The starting design is an antibody Fv set against an exosome protein from Nanoarchaeota, possibly just one domain of it. Residues are numbered sequentially along each chain, not by an antibody scheme.

Target: MRVSEVKLSVIVHEGEDYNKIKEKVLDLLEGIDKEKVDIIENRGEGIVSSNLIYISVKIKKKEHIHTFFRNLIKRGLDIDRFLDEMNFDEDYNIYVRLDKSYLLEKDKVFPLYGDDVFHLKISIDGYGKDKEKVRDFFERYLKEVSNL

Starting design: VH: EVKLHQSGAELVNPGASVKISCKAPGYTFTSRRIEWVKQRPGHGLEWIGEISLRSGKTNYNEKFKDKATFTADTSSNTAYMQLSSLTSDDSAVYYCAKNRFAYWGQGTTVTVSS VL: DIELTQSPSSMYASLGERVTITCKASQDRRTTINWFQQKPGKSPKTLIYHTDKLMDGVPSRFSGSGSGQDYSLIISSLEFEDMGIYYCLQFGPYSNTFGGGTKLELK

Backbone model:
Amino acid sequence: MRVSEVKLSVIVHEGEDYNKIKEKVLDLLEGIDKEKVDIIENRGEGIVSSNLIYISVKIKKKEHIHTFFRNLIKRGLDIDRFLDEMNFDEDYNIYVRLDKSYLLEKDKVFPLYGDDVFHLKISIDGYGKDKEKVRDFFERYLKEVSNL
Amino acid sequence: EVKLHQSGAELVNPGASVKISCKAPGYTFTSRRIEWVKQRPGHGLEWIGEISLRSGKTNYNEKFKDKATFTADTSSNTAYMQLSSLTSDDSAVYYCAKNRFAYWGQGTTVTVSS
Amino acid sequence: DIELTQSPSSMYASLGERVTITCKASQDRRTTINWFQQKPGKSPKTLIYHTDKLMDGVPSRFSGSGSGQDYSLIISSLEFEDMGIYYCLQFGPYSNTFGGGTKLELK
């Protein structure tokens, strides 16, 4: 198994500080060649609000993915909590939500379910995937990243 | 169904210590954290802290950091909470919970004699 | 960090009545709230997780809603077995916080 792609996304709601949120997205890309990642911004409508900005980043290069998770670990990512907060789709891709205000205000990463979060999608390639095998693989991956 | 089994009621002297156990079932579950909660008679619920059965990592409510100590035995899937320097304020029912409080133990009553 | 204020602290209600219990957070964290029921002599039981998701086996007369600072637990038609104390909980990066509780008694 290997990590083939990471997508980070966040919604900027009407009235929020776009520059602050965009700068935090870029801070998480520290040490990554930003010309080699896909950064996309789309305007959309929410259930309550008519104006929101959807910022997303796709990271596909192995060393950039590694650097990205190292940036999360620098910001206090708890591996046990991350593993506990993972959700899976039918293809066993990993979904985790990160508390938005804690990251914006304290520069700390905290996996927490909520309505206003940074979203992570982590694509895992491999044969014979199931939830336990993917969880075990990704635990080893994060531990390896933390040693670099 | 997930069931947490806690150790039995304790009657203890002021200034003593007590150790409460919480045994999780042996099958796999989504969260490996055990939460500890205090409930005094006529009072609400207070979160004491948590321990990971995966790594032994602890996180304490600041109010309880000098009162409670968490340990775990991963081989028996059991978490422990030790309460030290007991006073009458420590007389309470203590619960363990897991999976973000989806499942609760039956509670352990601690009575500090006067 | 965050305080949760439940309202009312206690109430009486009749069978078949719609009951609303509220939980107000001291800060807008836009996180989620869990709701618990505790009957006399029993451990708490989770009714609602992630603000509006029912736990398996919880009757559909229970529902949760809210966002920002204001959250509610609703019992659409009160039944005798619904008497007890109700608590809200908010997860946070530093600590988890329970509301003060709402005692629900039959009128």

The heavy chain sits on a mostly acidic patch of the target, formed by Asp78 and the helical residues Asp80, Arg81, Asp84 and Glu85. The light chain covers a more hydrophobic patch, the target's Tyr102, Phe110, Leu112 and Tyr113. All structures and outcomes here come from comparing computed models of the interface, not from measurement.

## Step 1: heavy R33Y, light R30K

Would the variant with heavy R33Y and light R30K be a stronger or a weaker candidate for binding?

Prediction: Stronger, it seems, and it becomes the baseline.

In CDR-H1, heavy Arg33 forms salt bridges with the target's Asp84 and Glu85 but lies near the like-charged Arg81. Tyrosine gives up those bridges, hydrogen-bonds to Asp78 and rests against Asp78, Asp80 and Arg81. Heavy Arg32 also takes over from heavy Arg54 in pairing with target Asp80. In CDR-L1, light Lys30 still touches target Asp116, but without the arginine's salt bridge or its backbone bond to Asp115. Relief of charge repulsion may help, though neither substitution is tested alone.

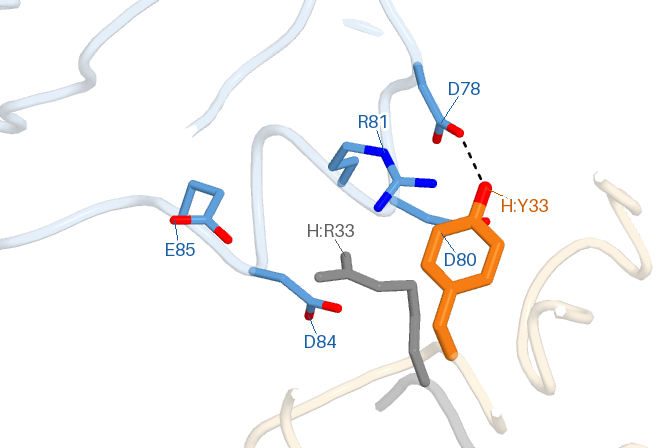
Heavy R33Y, with the old side chain in gray, the new one in orange, and target Asp78, Asp80, Arg81, Asp84 and Glu85 in blue. In every panel, a dashed line is a polar contact in that particular model; the text counts only contacts that most of the models share.

## Step 2: heavy Y33L, light F91H

Is the variant with heavy Y33L and light F91H worse at binding than the baseline?

Prediction: Yes, far worse, so the baseline stands.

Heavy Leu33 still lies against target Asp80 and Arg81 but, shorter and without a hydroxyl, loses Asp78 altogether. In CDR-L3, light His91 only grazes target Leu112, where phenylalanine sits snugly. Either change could contribute to the drop.

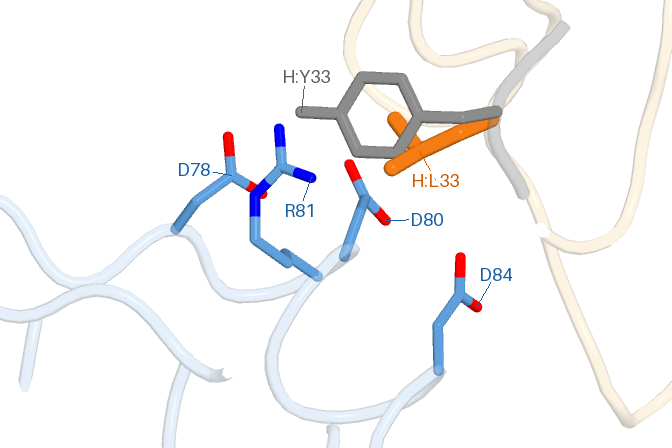
Heavy Y33L beside target Asp78, Asp80, Arg81 and Asp84.

## Step 3: light K30Y, light T32L

What verdict would you give light K30Y with light T32L?

Prediction: Unfavorable; binding falls sharply, and neither is kept.

In the baseline, these CDR-L1 residues meet a target loop, Lys30 at Asp116 and Thr32 at Tyr113. In the variant the antibody shifts: light Leu32 lands on target Tyr102, while light Tyr30 merely brushes Tyr102 and Lys106. Losing a positive charge beside an acidic loop may loosen the original placement, but the bulkier leucine could matter too.

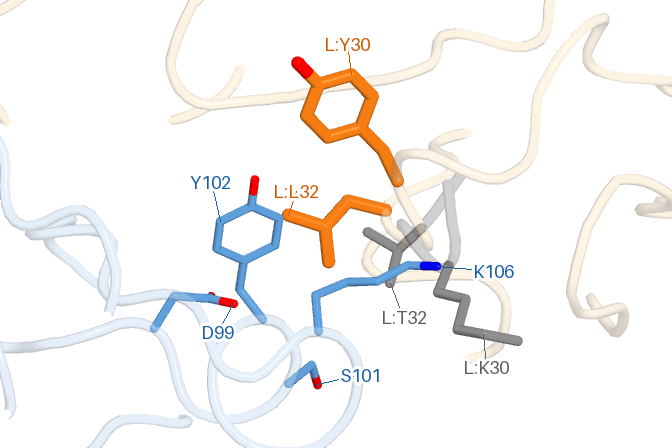
Light T32L and K30Y, with the old binder overlaid on the new pose, near target Asp99, Ser101, Tyr102 and Lys106.

## Step 4: heavy Y33H, light T31R

If heavy Y33H and light T31R were made, would binding suffer?

Prediction: Yes, severely. The baseline is unchanged.

Histidine is aromatic but lacks the reach of heavy Tyr33, which may cost the hydrogen bond to target Asp78. Light Thr31 has no consistent target contact, and arginine adds bulk and charge there. The variant cannot be placed reliably on the target, so there are no new contacts to explain the result.

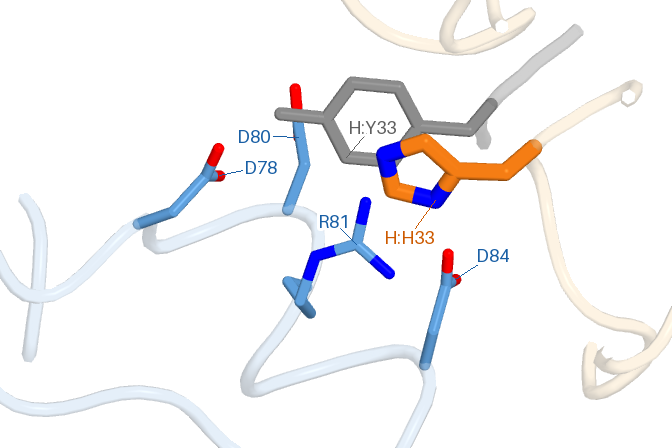
Heavy Y33H with target Asp78, Asp80, Arg81 and Asp84.

## Step 5: heavy F29Y, light Y94L

Does the antibody bind better with heavy F29Y and light Y94L?

Prediction: Yes, better, and both join the baseline.

Heavy Phe29 in CDR-H1 makes no lasting contact, whereas tyrosine reaches target Arg135. In CDR-L3, light Tyr94 leans on target Tyr102 and Lys106 and hydrogen-bonds to Glu105; leucine only skims Tyr102. Light Arg29 also loses a salt bridge to Glu105. Meanwhile, heavy Tyr33 gains a backbone hydrogen bond to target Asp84, and heavy Lys57 a salt bridge to Asp78. The heavy chain's gains may outweigh the light chain's losses, but the credit belongs to the pair.

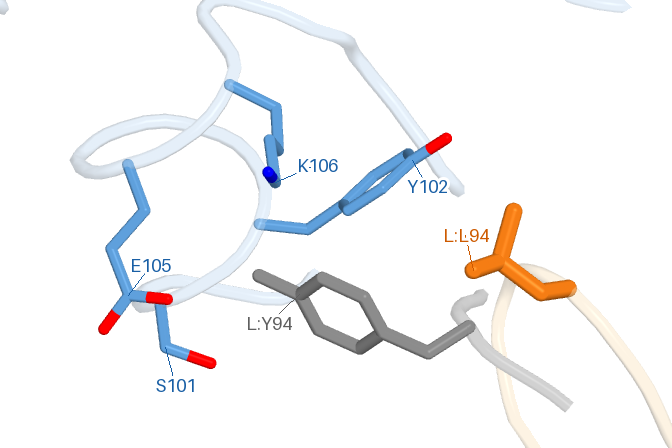
Light Y94L beside target Ser101, Tyr102, Glu105 and Lys106.

## Step 6: heavy R32N, light K30Y

Would heavy R32N with light K30Y make a stronger or a weaker candidate?

Prediction: Much weaker, it seems, and both are set aside.

Heavy Arg32 in CDR-H1 forms salt bridges with target Asp80 and Glu139 and lies along Leu83, while light Lys30 touches target Asp116. Both substitutions remove a positive charge facing acidic residues, a plausible cause. No dependable model of the new complex emerges to check that idea.

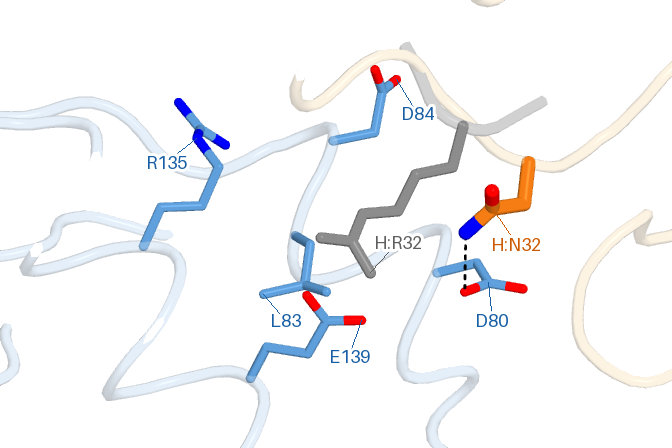
Heavy R32N among target Asp80, Leu83, Asp84, Arg135 and Glu139.

## Step 7: light T32P

Is the light T32P variant worse at binding than the baseline?

Prediction: No, it is about equivalent, and the baseline keeps threonine.

Proline rests on target Tyr113 as light Thr32 does, although heavy Arg100 loses some packing against target Glu85. This suggests that a compact side chain is enough here and that the threonine hydroxyl adds little.

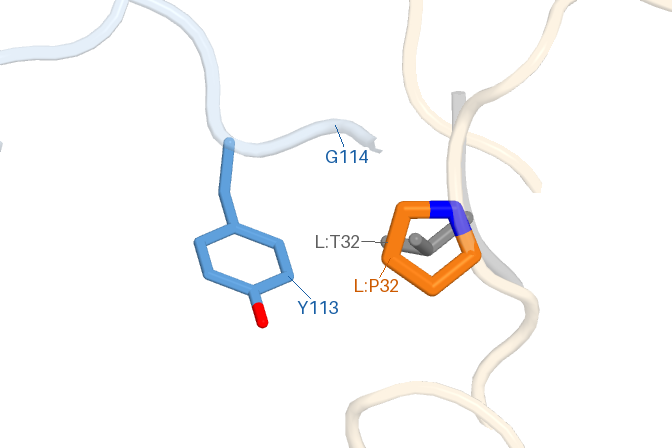
Light T32P next to target Tyr113 and Gly114.

## Step 8: light F91S

What is the verdict on light F91S?

Prediction: Favorable; binding goes up, and Ser91 enters the baseline.

Light Phe91 presses on target Leu112, which the small serine hardly reaches. Its CDR-L3 neighbors gain contacts instead: light Pro93 with Leu112, and light Leu94 with target Phe110. Heavy Arg100 loses a hydrogen bond to the backbone of target Asp84. Removing the ring probably lets the rest of the loop settle onto the hydrophobic patch, so a residue that makes a contact can still be worth replacing.

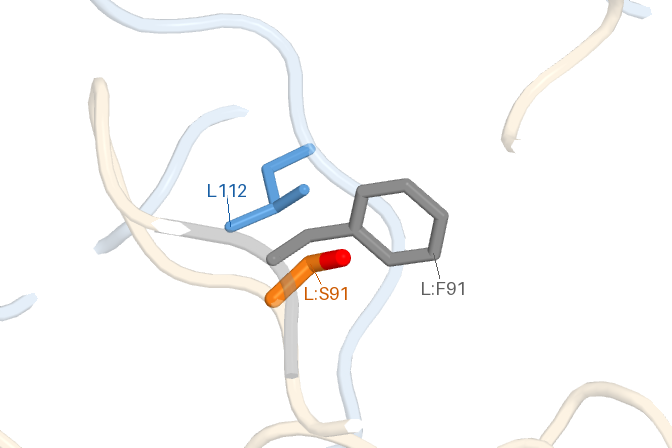
Light F91S beside target Leu112.

## Step 9: heavy S31D, heavy Y33D

Would binding suffer with heavy S31D and heavy Y33D?

Prediction: Yes, greatly, and neither is carried forward.

Heavy Ser31 lies just within reach of target Asp84, and heavy Tyr33 engages Asp78, Asp80, Arg81 and Asp84. The substitutions remove the ring and bring negative charges to an already acidic surface. Repulsion is a likely explanation, though the variant's placement is too uncertain to show new contacts.

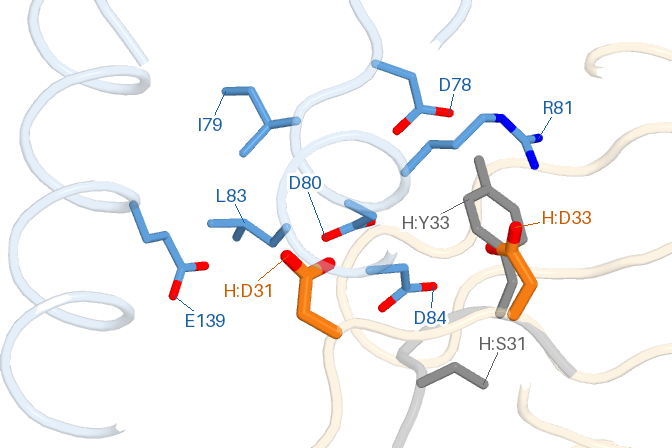
Heavy Y33D and S31D, overlaid on the earlier design's pose, near target Asp78, Asp80, Arg81 and Asp84.

## Step 10: heavy R32N, light L94S

Does binding improve with heavy R32N and light L94S?

Prediction: No, it gets worse, so the baseline holds.

Heavy Asn32 hydrogen-bonds to target Asp84 and the backbone of Asp80, but lacks arginine's salt bridges to Asp80 and Glu139 and its contact with Leu83. Heavy Arg54 now meets Glu139, close to the target's like-charged Lys143. Light Ser94 retains little of leucine's contact with target Phe110, and light Pro93 slips off Asp99 and Leu112. Charge pairing and hydrophobic packing both erode, and their costs cannot be separated.

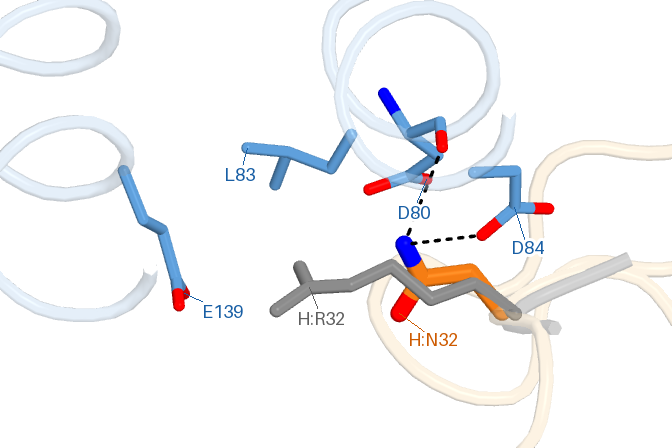
Heavy R32N with target Asp80, Leu83, Asp84 and Glu139.

## Step 11: heavy Y33E

Would the heavy Y33E variant be a stronger or a weaker candidate?

Prediction: Far weaker, it seems, and tyrosine stays.

Glutamate could in principle pair with target Arg81, but Asp78 and Asp80 lie close by. It probably meets repulsion there while giving up tyrosine's broad packing surface. The model finds no convincing bound arrangement, and this time a single substitution is responsible.

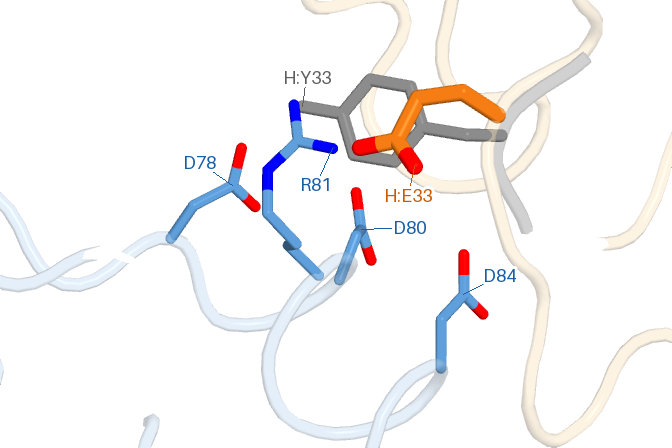
Heavy Y33E, overlaid on the earlier design's pose, with target Asp78, Asp80, Arg81 and Asp84.

## Step 12: light T31I, light P93N

Is the variant with light T31I and light P93N worse at binding than the baseline?

Prediction: Yes, it is worse, and it is not adopted.

Light Thr31 only brushes the target around Leu112, and isoleucine makes firmer contact with that residue. Light Pro93 spans target Asp99, Tyr102, Phe110 and Leu112, of which asparagine keeps only Tyr102 and Phe110. A polar, more flexible residue may fit this patch less well, although the isoleucine could share the blame.

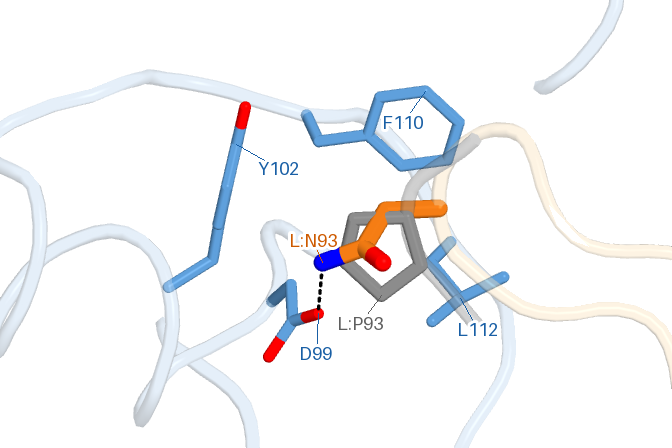
Light P93N against target Asp99, Tyr102, Phe110 and Leu112.

## Step 13: heavy Y33D

If heavy Y33D were made on its own, would binding suffer?

Prediction: Yes, badly. The baseline remains.

Aspartate cannot match tyrosine's reach across target Asp78, Asp80 and Arg81, and its charge probably repels the acidic residues. As with glutamate, no trustworthy pose results. This substitution is therefore enough for a large predicted loss without the heavy S31D that accompanies it in step 9.

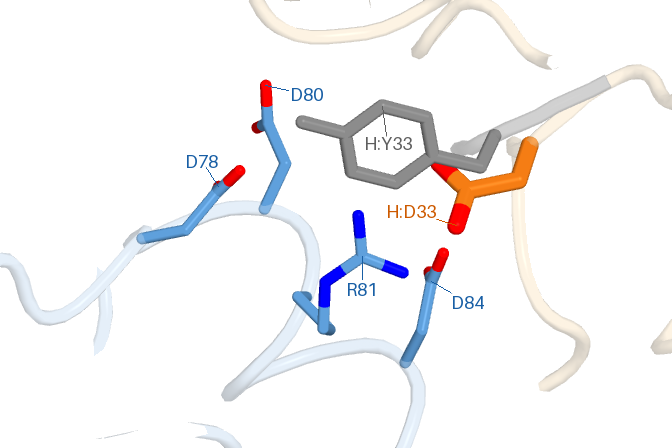
Heavy Y33D, overlaid on the earlier design's pose, beside target Asp78, Asp80, Arg81 and Asp84.

## Step 14: light H50F, light P93L

Does the antibody bind better with light H50F and light P93L?

Prediction: No, far worse, and both are dropped.

In CDR-L2, light Phe50 sits against target Tyr113 as histidine does. Light Leu93 keeps proline's contacts with target Asp99, Tyr102 and Phe110 but misses Leu112. So small a change in contacts does not explain so large a drop. Proline may help hold CDR-L3 in shape, but the effect of Phe50 alone is unknown.

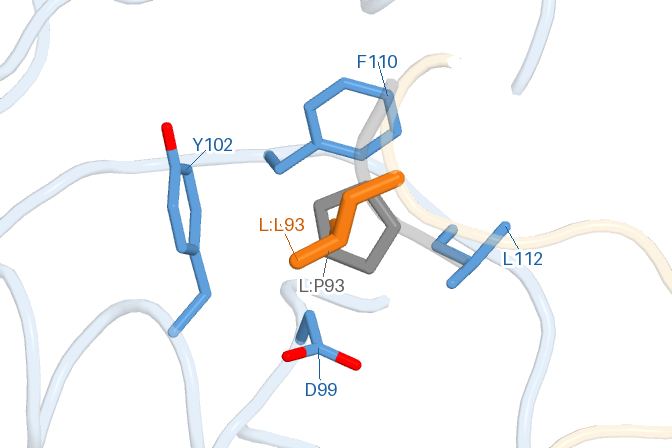
Light P93L against target Asp99, Tyr102, Phe110 and Leu112.

## What this target wants

The best design is the baseline from step 8, carrying heavy F29Y and R33Y with light R30K, F91S and Y94L. Its interface is modelled with confidence, and it is predicted to bind far better than the starting design.

Final design: VH: EVKLHQSGAELVNPGASVKISCKAPGYTYTSRYIEWVKQRPGHGLEWIGEISLRSGKTNYNEKFKDKATFTADTSSNTAYMQLSSLTSDDSAVYYCAKNRFAYWGQGTTVTVSS VL: DIELTQSPSSMYASLGERVTITCKASQDRKTTINWFQQKPGKSPKTLIYHTDKLMDGVPSRFSGSGSGQDYSLIISSLEFEDMGIYYCLQSGPLSNTFGGGTKLELK

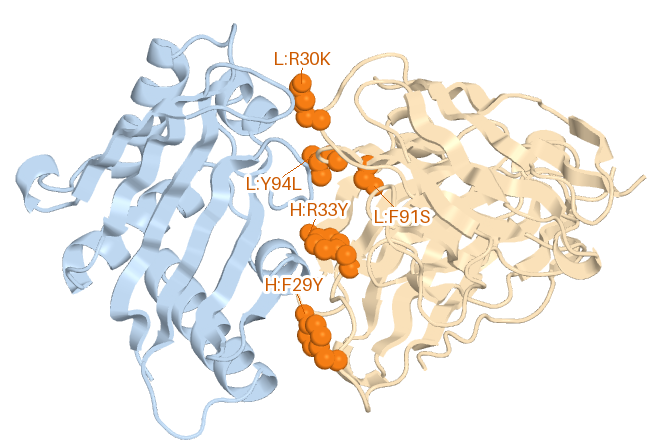
The whole final complex, with the target in pale blue, the binder in pale orange and side chains that differ from the start as orange spheres.

On the acidic patch, the predictions favor a tyrosine surrounded by charge partners and hydrogen-bond donors. Heavy Tyr33 lies across target Asp78, Asp80 and Arg81. Around it, heavy Arg32 pairs with target Asp80 and Glu139, heavy Lys57 with Asp78, heavy Arg100 with Glu85 and heavy Glu50 with Arg81, while heavy Ser52 and Ser55 hydrogen-bond to Asp80.

On the hydrophobic patch, they favor a small serine at light 91, with light Pro93 and Leu94 doing the packing. Target Tyr113 is met by light His50 and a compact threonine or proline at light 32, and light Lys30 sits by target Asp115 and Asp116.

The clearest thing to avoid, by these predictions, is an acidic residue at heavy 33. Designs with leucine or histidine there also fall behind, as do those that replace heavy Arg32 or light Pro93 or put tyrosine at light 30, though each of those changes appears only alongside another substitution.